Student: What is the target, and where does the binder sit on it?

Tutor: It is a short chain dehydrogenase from Gammaproteobacteria. The site spans several loops and helices, mixing aromatic and methionine side chains with charged ones.

Student: Here is the target sequence: MSGIVQDKVVLVTGAAGGIGRAASEIFAREGAKVVVSDLQEDNGQETVELIEKAGGDATFIRCDVSKAADVESLVQQTVATYGHLDCAYNNAGVEGEWTRIHECTEENFDFNYNINLKGVFLCIKYQVTQFLAQKSPGAIVSTASIAGLVGSKNAGAYVAAKHGVVGLTKTAALEYATKGIRVNAVCPGVIRTPMLERMLEGKPQMEAAMLGFEPIGRFGAPSEIGEAAVWLCSDNASFVTGHAMVVDGGAIAC

And here is the starting design, a 63-residue minibinder with four helices: SSAEELRKRYFPNPDGPAEAGIIMVLFRLLEQNKGDPEFRKEIKEMLSKILPSPRTIEHLKRL

Predicted complex (target, then binder):
Amino acid sequence: MSGIVQDKVVLVTGAAGGIGRAASEIFAREGAKVVVSDLQEDNGQETVELIEKAGGDATFIRCDVSKAADVESLVQQTVATYGHLDCAYNNAGVEGEWTRIHECTEENFDFNYNINLKGVFLCIKYQVTQFLAQKSPGAIVSTASIAGLVGSKNAGAYVAAKHGVVGLTKTAALEYATKGIRVNAVCPGVIRTPMLERMLEGKPQMEAAMLGFEPIGRFGAPSEIGEAAVWLCSDNASFVTGHAMVVDGGAIAC
Amino acid sequence: SSAEELRKRYFPNPDGPAEAGIIMVLFRLLEQNKGDPEFRKEIKEMLSKILPSPRTIEHLKRL
């Protein structure tokens, strides 16, 4: 049985853990050859090992998405390794400092901008450049956030960057639609992490309070975001472009 | 690199950054629970572990 991304070459950033690791494993499960990219080499190699143990095909390439030369080289090395590029999942991101806007430093604003927004821009830039050089269709998905669609007190720099990702998504989708290049975003809500699990041990009152914001009654798993990203990259999403897909258990539907 | 250095400075935890959704919910709980100082202290402790930057910690003290 063919997977929904069978034989596609997929590039995933921020792939050393969390959502990016889960998405990389799902891409491989669905038949893709996966470039696992991150700053954290040891954890990135762990993602490759998980994929290989499951019978998949993956390679690690280190990349700082805030640096144009690194992103250009990442795309070139992907092509050198697997022959071409079919889709990408731009997932690298950071939270920065959270304060009110008047106390947000320019350093924190730039930190968010350079990674969460400029990093996605650079990825889209060089990925589209490659699709155009290949004269091939392609699919790009970027991790925004529900913070890319609604505001959040204390998160001005993060919110601005994530709204910018949604804006870039819409614009690139329009520019390259006639070339068969689809560009979408996923907007995660509250996702379980090992840190969250450890912090909630023995705290049922805290967990219940946090779940009060989740209409579905639970936190999401990293794999639930990964499934959305993989589907958006697949030919099953052939009429989906310019979309900000919310995956949040209903959190912002109200 | 500058991004790598800043990431280590703001997010020393190797599990990767906590997802912003967790942080957003915890700040909303602070807004909703102004009359429960013990619960607010627990929320602030969780936020300080996720976002250990000095400016965020100082901000939390004022909330």
């Amino acid at each position: 049985m063919s997977g929904i991304v069978q034989d596609k070459v997929v590039l995933v950033t921020g792939a050393a853990g969390g959502i990016g690791r889960a998405a990389s494993e799902i891409f491989a499960r669905e038949g893709a050859k996966v470039v696992v990219s991150d700053l954290q080499e040891d954890n990135g190699q762990e993602t490759v090992e998980l994929i290989e143990k499951a019978g998949g095909d993956a390679t690690f390439i280190r990349c700082d998405v805030s640096k144009a030369a690194d992103v250009e080289s990442l795309v070139q090395q992907t092509v050198a390794t697997y022959g071409h590029l079919d889709c990408a999942y731009n997932n690298a991101g950071v939270e920065g400092e959270w304060t009110r806007i008047h106390e947000c430093t320019e350093e924190n604003f730039d930190f968010n901008y350079n990674i969460n927004l400029k990093g996605v821009f650079l990825c889209i830039k060089y990925q589209v450049t490659q699709f155009l050089a290949q004269k091939s269709p392609g699919a790009i998905v970027s991790t925004a956030s529900i913070a890319g669609l609604v505001g959040s007190k204390n998160a001005g720099a993060y919110v601005a960057a994530k709204h910018g990702v949604v804006g870039l998504t819409k614009t690139a989708a329009l520019e390259y639609a006639t070339k068969g290049i689809r560009v979408n975003a996923v907007c995660p809500g509250v996702i379980r992490t090992p840190m969250l699990e450890r912090m909630l041990e023995g705290k049922p009152q805290m967990e219940a309070a946090m779940l009060g914001f989740e209409p579905i009654g639970r936190f999401g798993a990293p794999s639930e975001i990964g499934e959305a990203a993989v589907w958006l990259c697949s030919d099953n999403a052939s009429f989906v472009t310019g979309h900000a897909m919310v995956v949040d258990g209903g959190a912002i539907a109200c | 690199s500058s991004a790598e250095e800043l990431r280590k400075r703001y997010f020393p935890n190797p599990d990767g950054p906590a997802e912003a959704g967790i942080i957003m919910v915890l700040f909303r709980l602070l807004e909703q629970n102004k009359g429960d100082p013990e619960f607010r202290k627990e929320i602030k402790e969780m936020l300080s572990k996720i976002l250990p930057s000095p400016r965020t910690i100082e901000h939390l003290k004022r909330l």

What kind of evidence do we have?

Tutor: All structures and binding effects here are computed predictions, with nothing measured at the bench. Each design is compared with the baseline, the best design so far.

Student: Take S2->Q in the binder. Better, worse or equivalent?

Tutor: Equivalent, as predicted. Neither serine nor glutamine at this helix 1 position keeps a stable contact with the target, and the starting design remains the baseline.

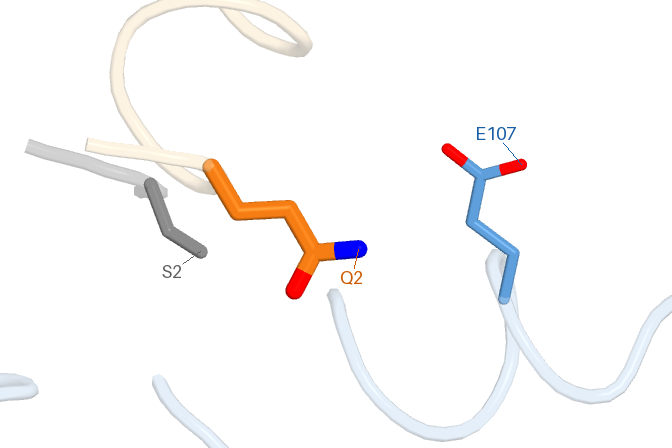
S2->Q near target E107, with the old side chain gray, the new one orange and target residues blue. In every panel, a dashed line is a polar contact in that particular model; the discussion ignores those that don't recur across predictions.

Student: Would S2->Q together with H59->Y be preferred over the baseline?

Tutor: No, neither design is predicted to bind better. Binder Q2 still finds no lasting partner. In helix 4, H59 rests on target T99 and hydrogen-bonds to N154. Tyrosine keeps these contacts, reaches target W98 and E103, and bonds to the R100 backbone, without evident benefit.

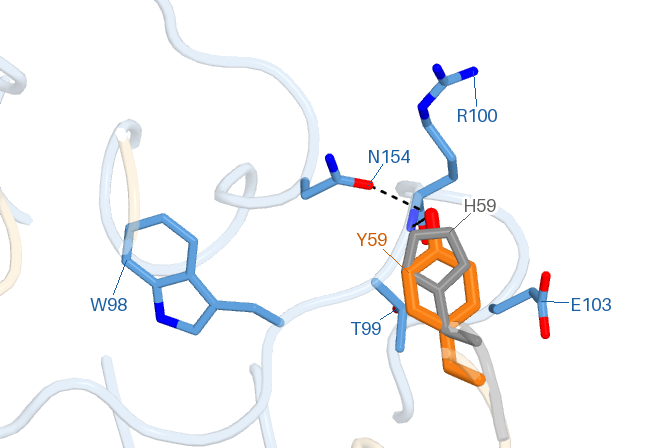
H59->Y with target W98, T99, R100, E103 and N154.

Student: Is H59->Y alone likely to gain or lose affinity?

Tutor: Likely neither; predicted affinity holds. The larger ring again covers more of the target and bonds to its R100 backbone. Elsewhere, binder M46 meets target L200, while binder E42 stops resting against target K203. A wider footprint need not be an improvement, and H59 stays.

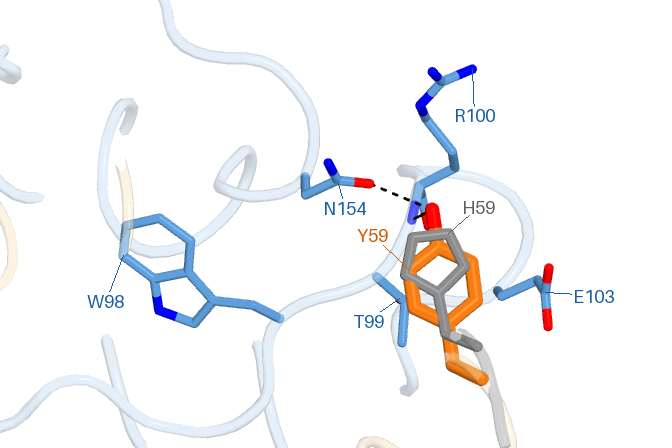
H59->Y beside target W98, T99, R100, E103 and N154.

Student: Is the design with A20->H and E31->W worse at binding than the baseline?

Tutor: Yes, it is predicted to be far worse. Both positions lie in helix 2. The small A20 fits against target W98 and Y158; histidine also reaches A147, and may crowd this spot or bury polar atoms. E31 forms salt bridges with target R100 and K153, which tryptophan trades for uncharged contact with K153 and N154. Binder I22 gains target V190 and M210, but binder M24 loses target W98 and binder N13 loses target M195. Either mutation could be responsible, and neither is kept.

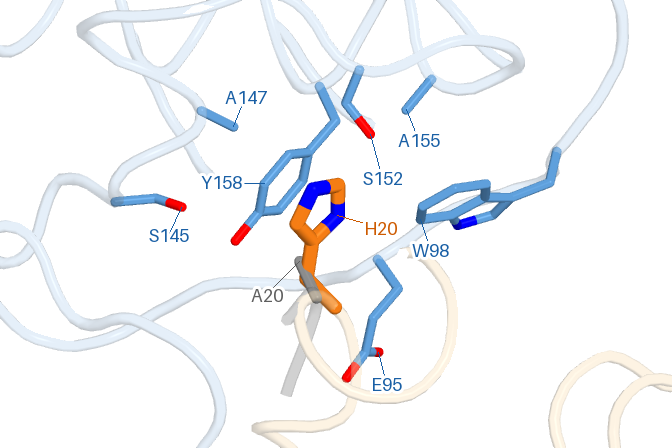
A20->H among target residues including W98, A147, S152 and Y158.

Student: Say we put T56->R into the binder. Gain, loss or no real change?

Tutor: A predicted loss. In helix 4, T56 hydrogen-bonds to the backbone of target W98. Arginine bonds to the target's G96 backbone instead. Binder L51 loses touch with target W98, and binder E42 no longer leans on target K203, although binder H59 gains a bond to target E103. The short threonine probably suits this close approach better than a long, flexible chain, and it stays.

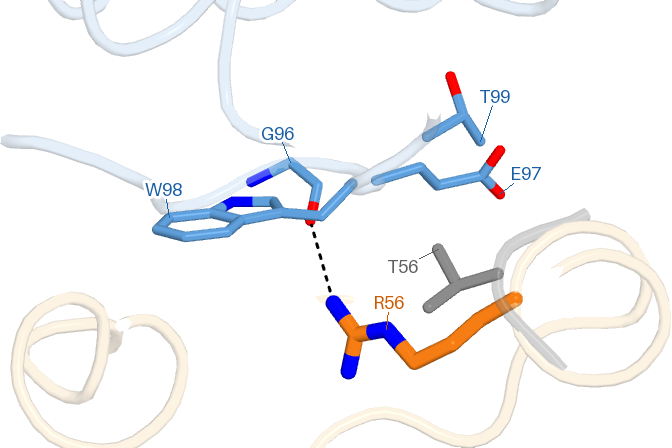
T56->R with target G96, E97, W98 and T99.

Student: Tell me whether R7->Y with E19->N affects binding.

Tutor: It doesn't appear to in the predictions. In helix 1, R7 only grazes target G93, V94 and F111, whereas tyrosine settles against V94. In helix 2, asparagine keeps the contact E19 has with target I191 and adds a hydrogen bond to its backbone. Neither mutation is carried forward.

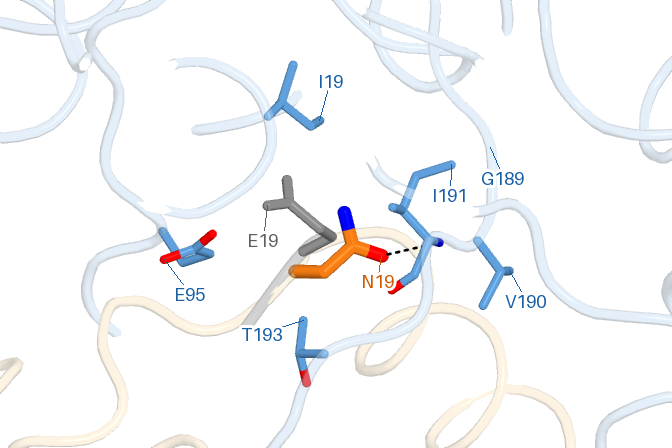
E19->N near target E95, V190, I191 and T193.

Student: How about E4->W with Q32->I: better, worse or equivalent?

Tutor: Computed to be equivalent. Helix 1's E4 gives up a salt bridge with the target's R62, and tryptophan lies against target L39 and Q40 instead. In helix 2, Q32 rests on target F213, which isoleucine hardly reaches. The changes may offset each other or may each matter little. The baseline stands.

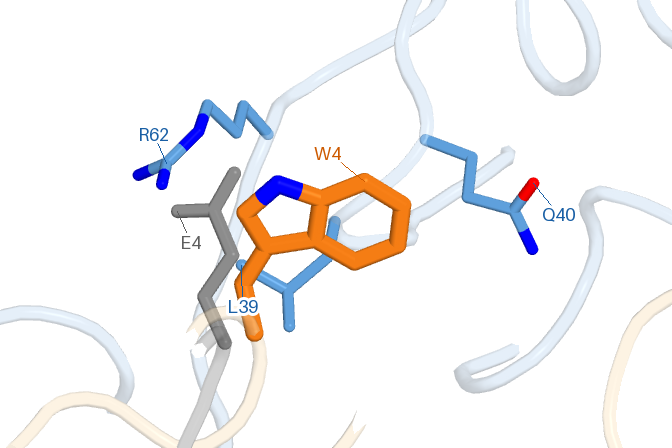
E4->W with target L39, Q40 and R62.

Student: Would A3->L be preferred for engaging the target?

Tutor: No, predicted binding is about the same. A3, in helix 1, brushes target D64 and S66. Leucine reaches target F111, and binder E19 picks up target T193. Leucine against an aromatic ring is a reasonable hydrophobic match, but it earns no place in the baseline.

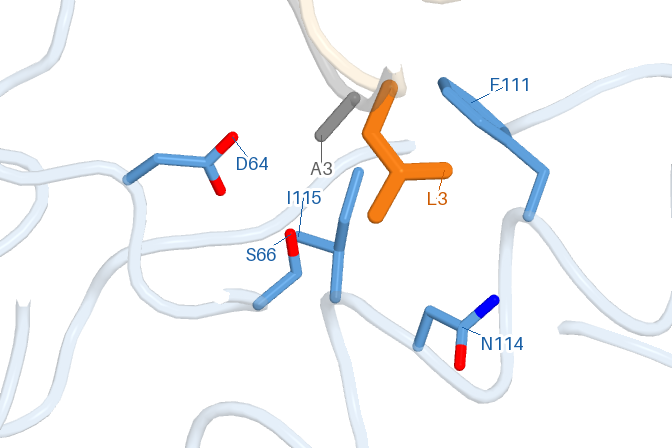
A3->L near target D64, S66, F111 and I115.

Student: Should A3->Q with P14->H gain or lose affinity?

Tutor: Likely neither; affinity is expected to hold. Position 3 swaps faint contact with target D64 and S66 for faint contact with F111. The binder's loop residue P14 skims target N43, while histidine has no stable partner, and binder N13 loses target M195. Little of the interface changes, and neither mutation is kept.

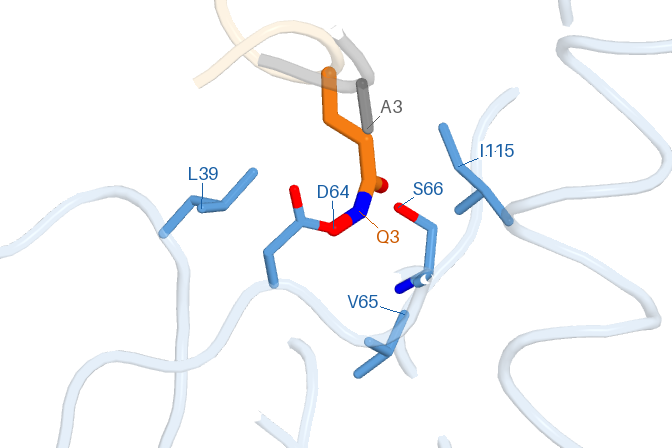
A3->Q near target L39, D64, S66 and I115.

Student: Does P17->D bind worse than the baseline?

Tutor: No, it is predicted to bind better. At the start of helix 2, proline only grazes target E95. Aspartate nestles against target G93, V94, E95 and Y158, hydrogen-bonds to Y158 and forms a salt bridge with K162. Its backbone also bonds to the backbone of target G93. Unlike proline, it offers a backbone NH and a negative charge, which plausibly suit this polar pocket.

Elsewhere, binder S2 gains target E107, and binder L6 gains target E97 and N108. Binder Y10, N13 and D15 lose target E97, M195 and R198, respectively. This design becomes the baseline.

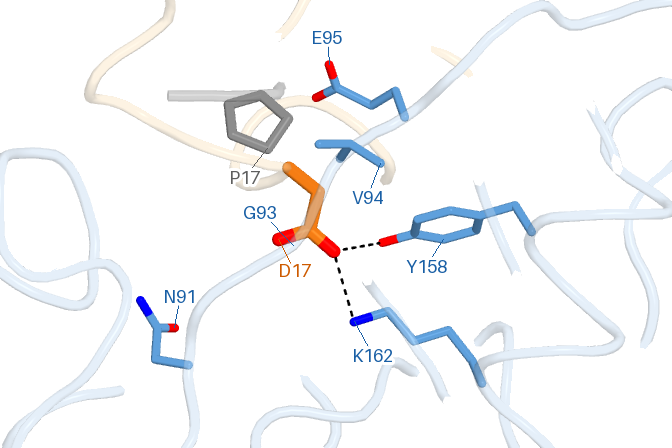
P17->D, with the old binder overlaid on the new binding position, near target G93, V94, E95, Y158 and K162.

Student: Suppose we add E31->D. Gain, loss or no real change?

Tutor: No real change is predicted. The shorter acid keeps the salt bridge to target K153 but loses that to R100, while binder S53 gains a hydrogen bond to target E97. The R100 bridge seems dispensable here, though the baseline retains E31.

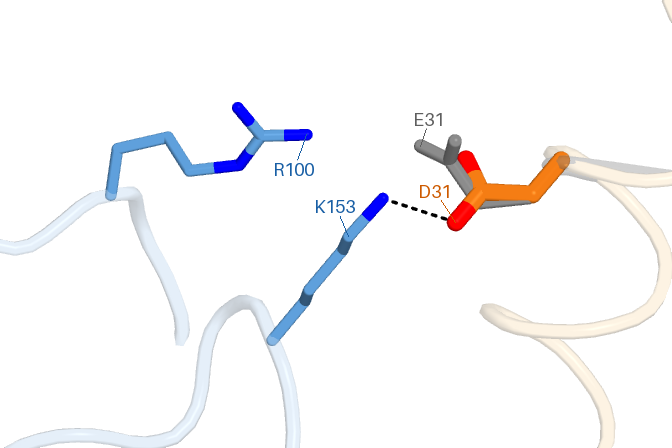
E31->D with target R100 and K153.

Student: Does S2->Q with P12->K affect binding?

Tutor: It seems to: predicted binding improves. Both positions are in helix 1. S2 now touches target E107; glutamine keeps that contact and extends to hydrogen-bond with target E97 and T105. P12 has a backbone hydrogen bond to target Q40, which lysine only brushes. Binder Y10 leaves target G96 for the hydrophobic L39, V94 and I115, and binder R7 loses a bond to target S66.

Glutamine's reach may help, or removing proline may let the helix settle differently. S2->Q alone makes no predicted difference to the starting design, and neither mutation is isolated on this baseline, so the credit goes to the pair. Both are carried forward.

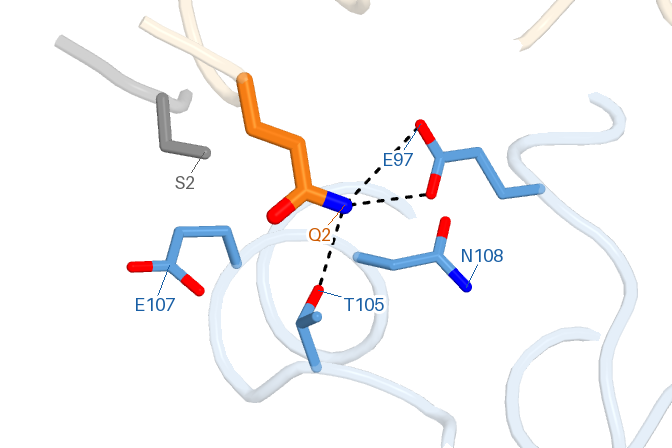
S2->Q with target E97, T105, E107 and N108.

Student: Evaluate F27->G: better, worse or equivalent?

Tutor: Equivalent in the modelling. In helix 2, F27 lies against target W98 and N154, while glycine scarcely reaches W98. Binder M24 also loses W98, binder E19 loses target M195, and binder E31 loses its bridge to target R100. However, binder L47, T56 and H59 close in on W98, which may compensate for the missing ring. F27 stays.

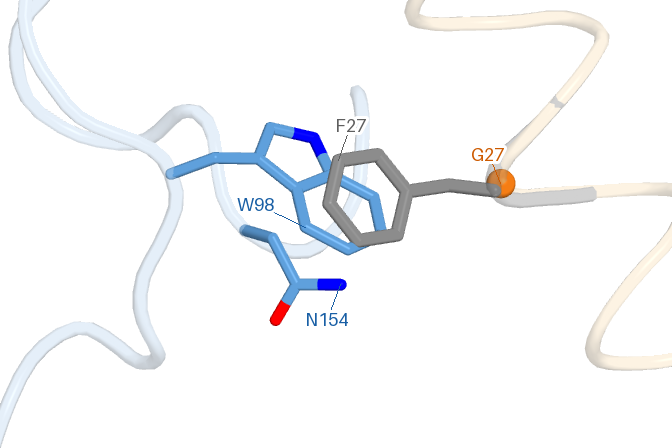
F27->G with target W98 and N154.

Student: Would D17->P be preferred over the baseline?

Tutor: No, the baseline is predicted to bind far better. Proline gives up the hydrogen bonds to target G93 and Y158 and the salt bridge to K162, leaving a glancing contact with E95. Binder P14 also loses its backbone bond to target G17 and its contact with N43, and binder E19 loses target M195. This suggests that D17 both anchors helix 2 and positions the preceding loop. It stays.

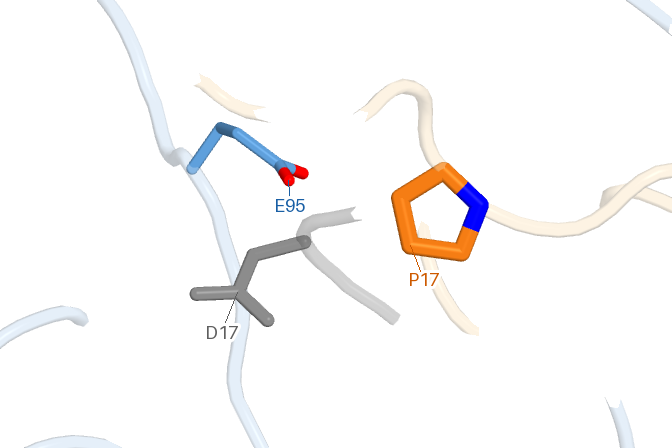
D17->P, with the old binder overlaid on the new binding position, beside target E95.

Student: Is K49->R likely to gain or lose affinity?

Tutor: Probably neither; computed affinity holds. In helix 3, either long, positive side chain lies against target M199, so the chemistry changes little. Binder Y10 gains a hydrogen bond to target D64, but the baseline is unchanged.

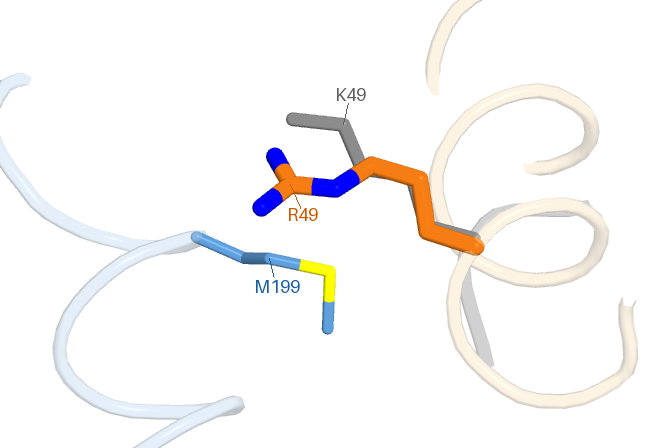
K49->R with target M199.

Student: Which design is best overall?

Tutor: The one carrying S2->Q, P12->K and P17->D, which is predicted to bind far better than the start: SQAEELRKRYFKNPDGDAEAGIIMVLFRLLEQNKGDPEFRKEIKEMLSKILPSPRTIEHLKRL

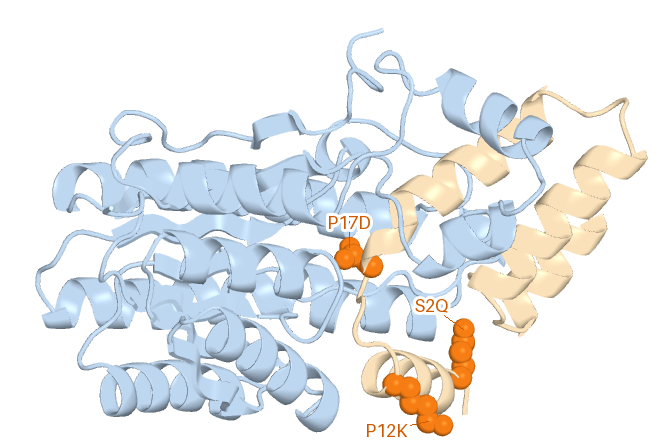
The final complex, with the target pale blue, the binder pale orange and the side chains changed by S2->Q, P12->K and P17->D as orange spheres.

Student: So what does this target want from a binder?

Tutor: Most clearly, the predictions favor aspartate at binder position 17, engaging target G93, Y158 and K162. They also favor binder Q2 and K12 together, with the polar glutamine reaching target E97 and T105.

Much of the remaining modelled interface is hydrophobic, though largely untested by mutation. Binder L6 and Y10 cover target F111, and binder I23, M24 and L51 surround target W98. Binder V25, L26, L29, F39, M46 and I50 line the target's methionine-rich stretch from M195 to F213. Added bulk at binder positions 3 and 59 brings no predicted gain, and losing the ring at 27 is tolerated.

The predictions favor keeping the short, hydrogen-bonding T56 against the target's W98 backbone, along with the binder's small A20 and an acid at 31 facing target K153. They disfavor proline at 17, arginine at 56, and histidine at 20 combined with tryptophan at 31.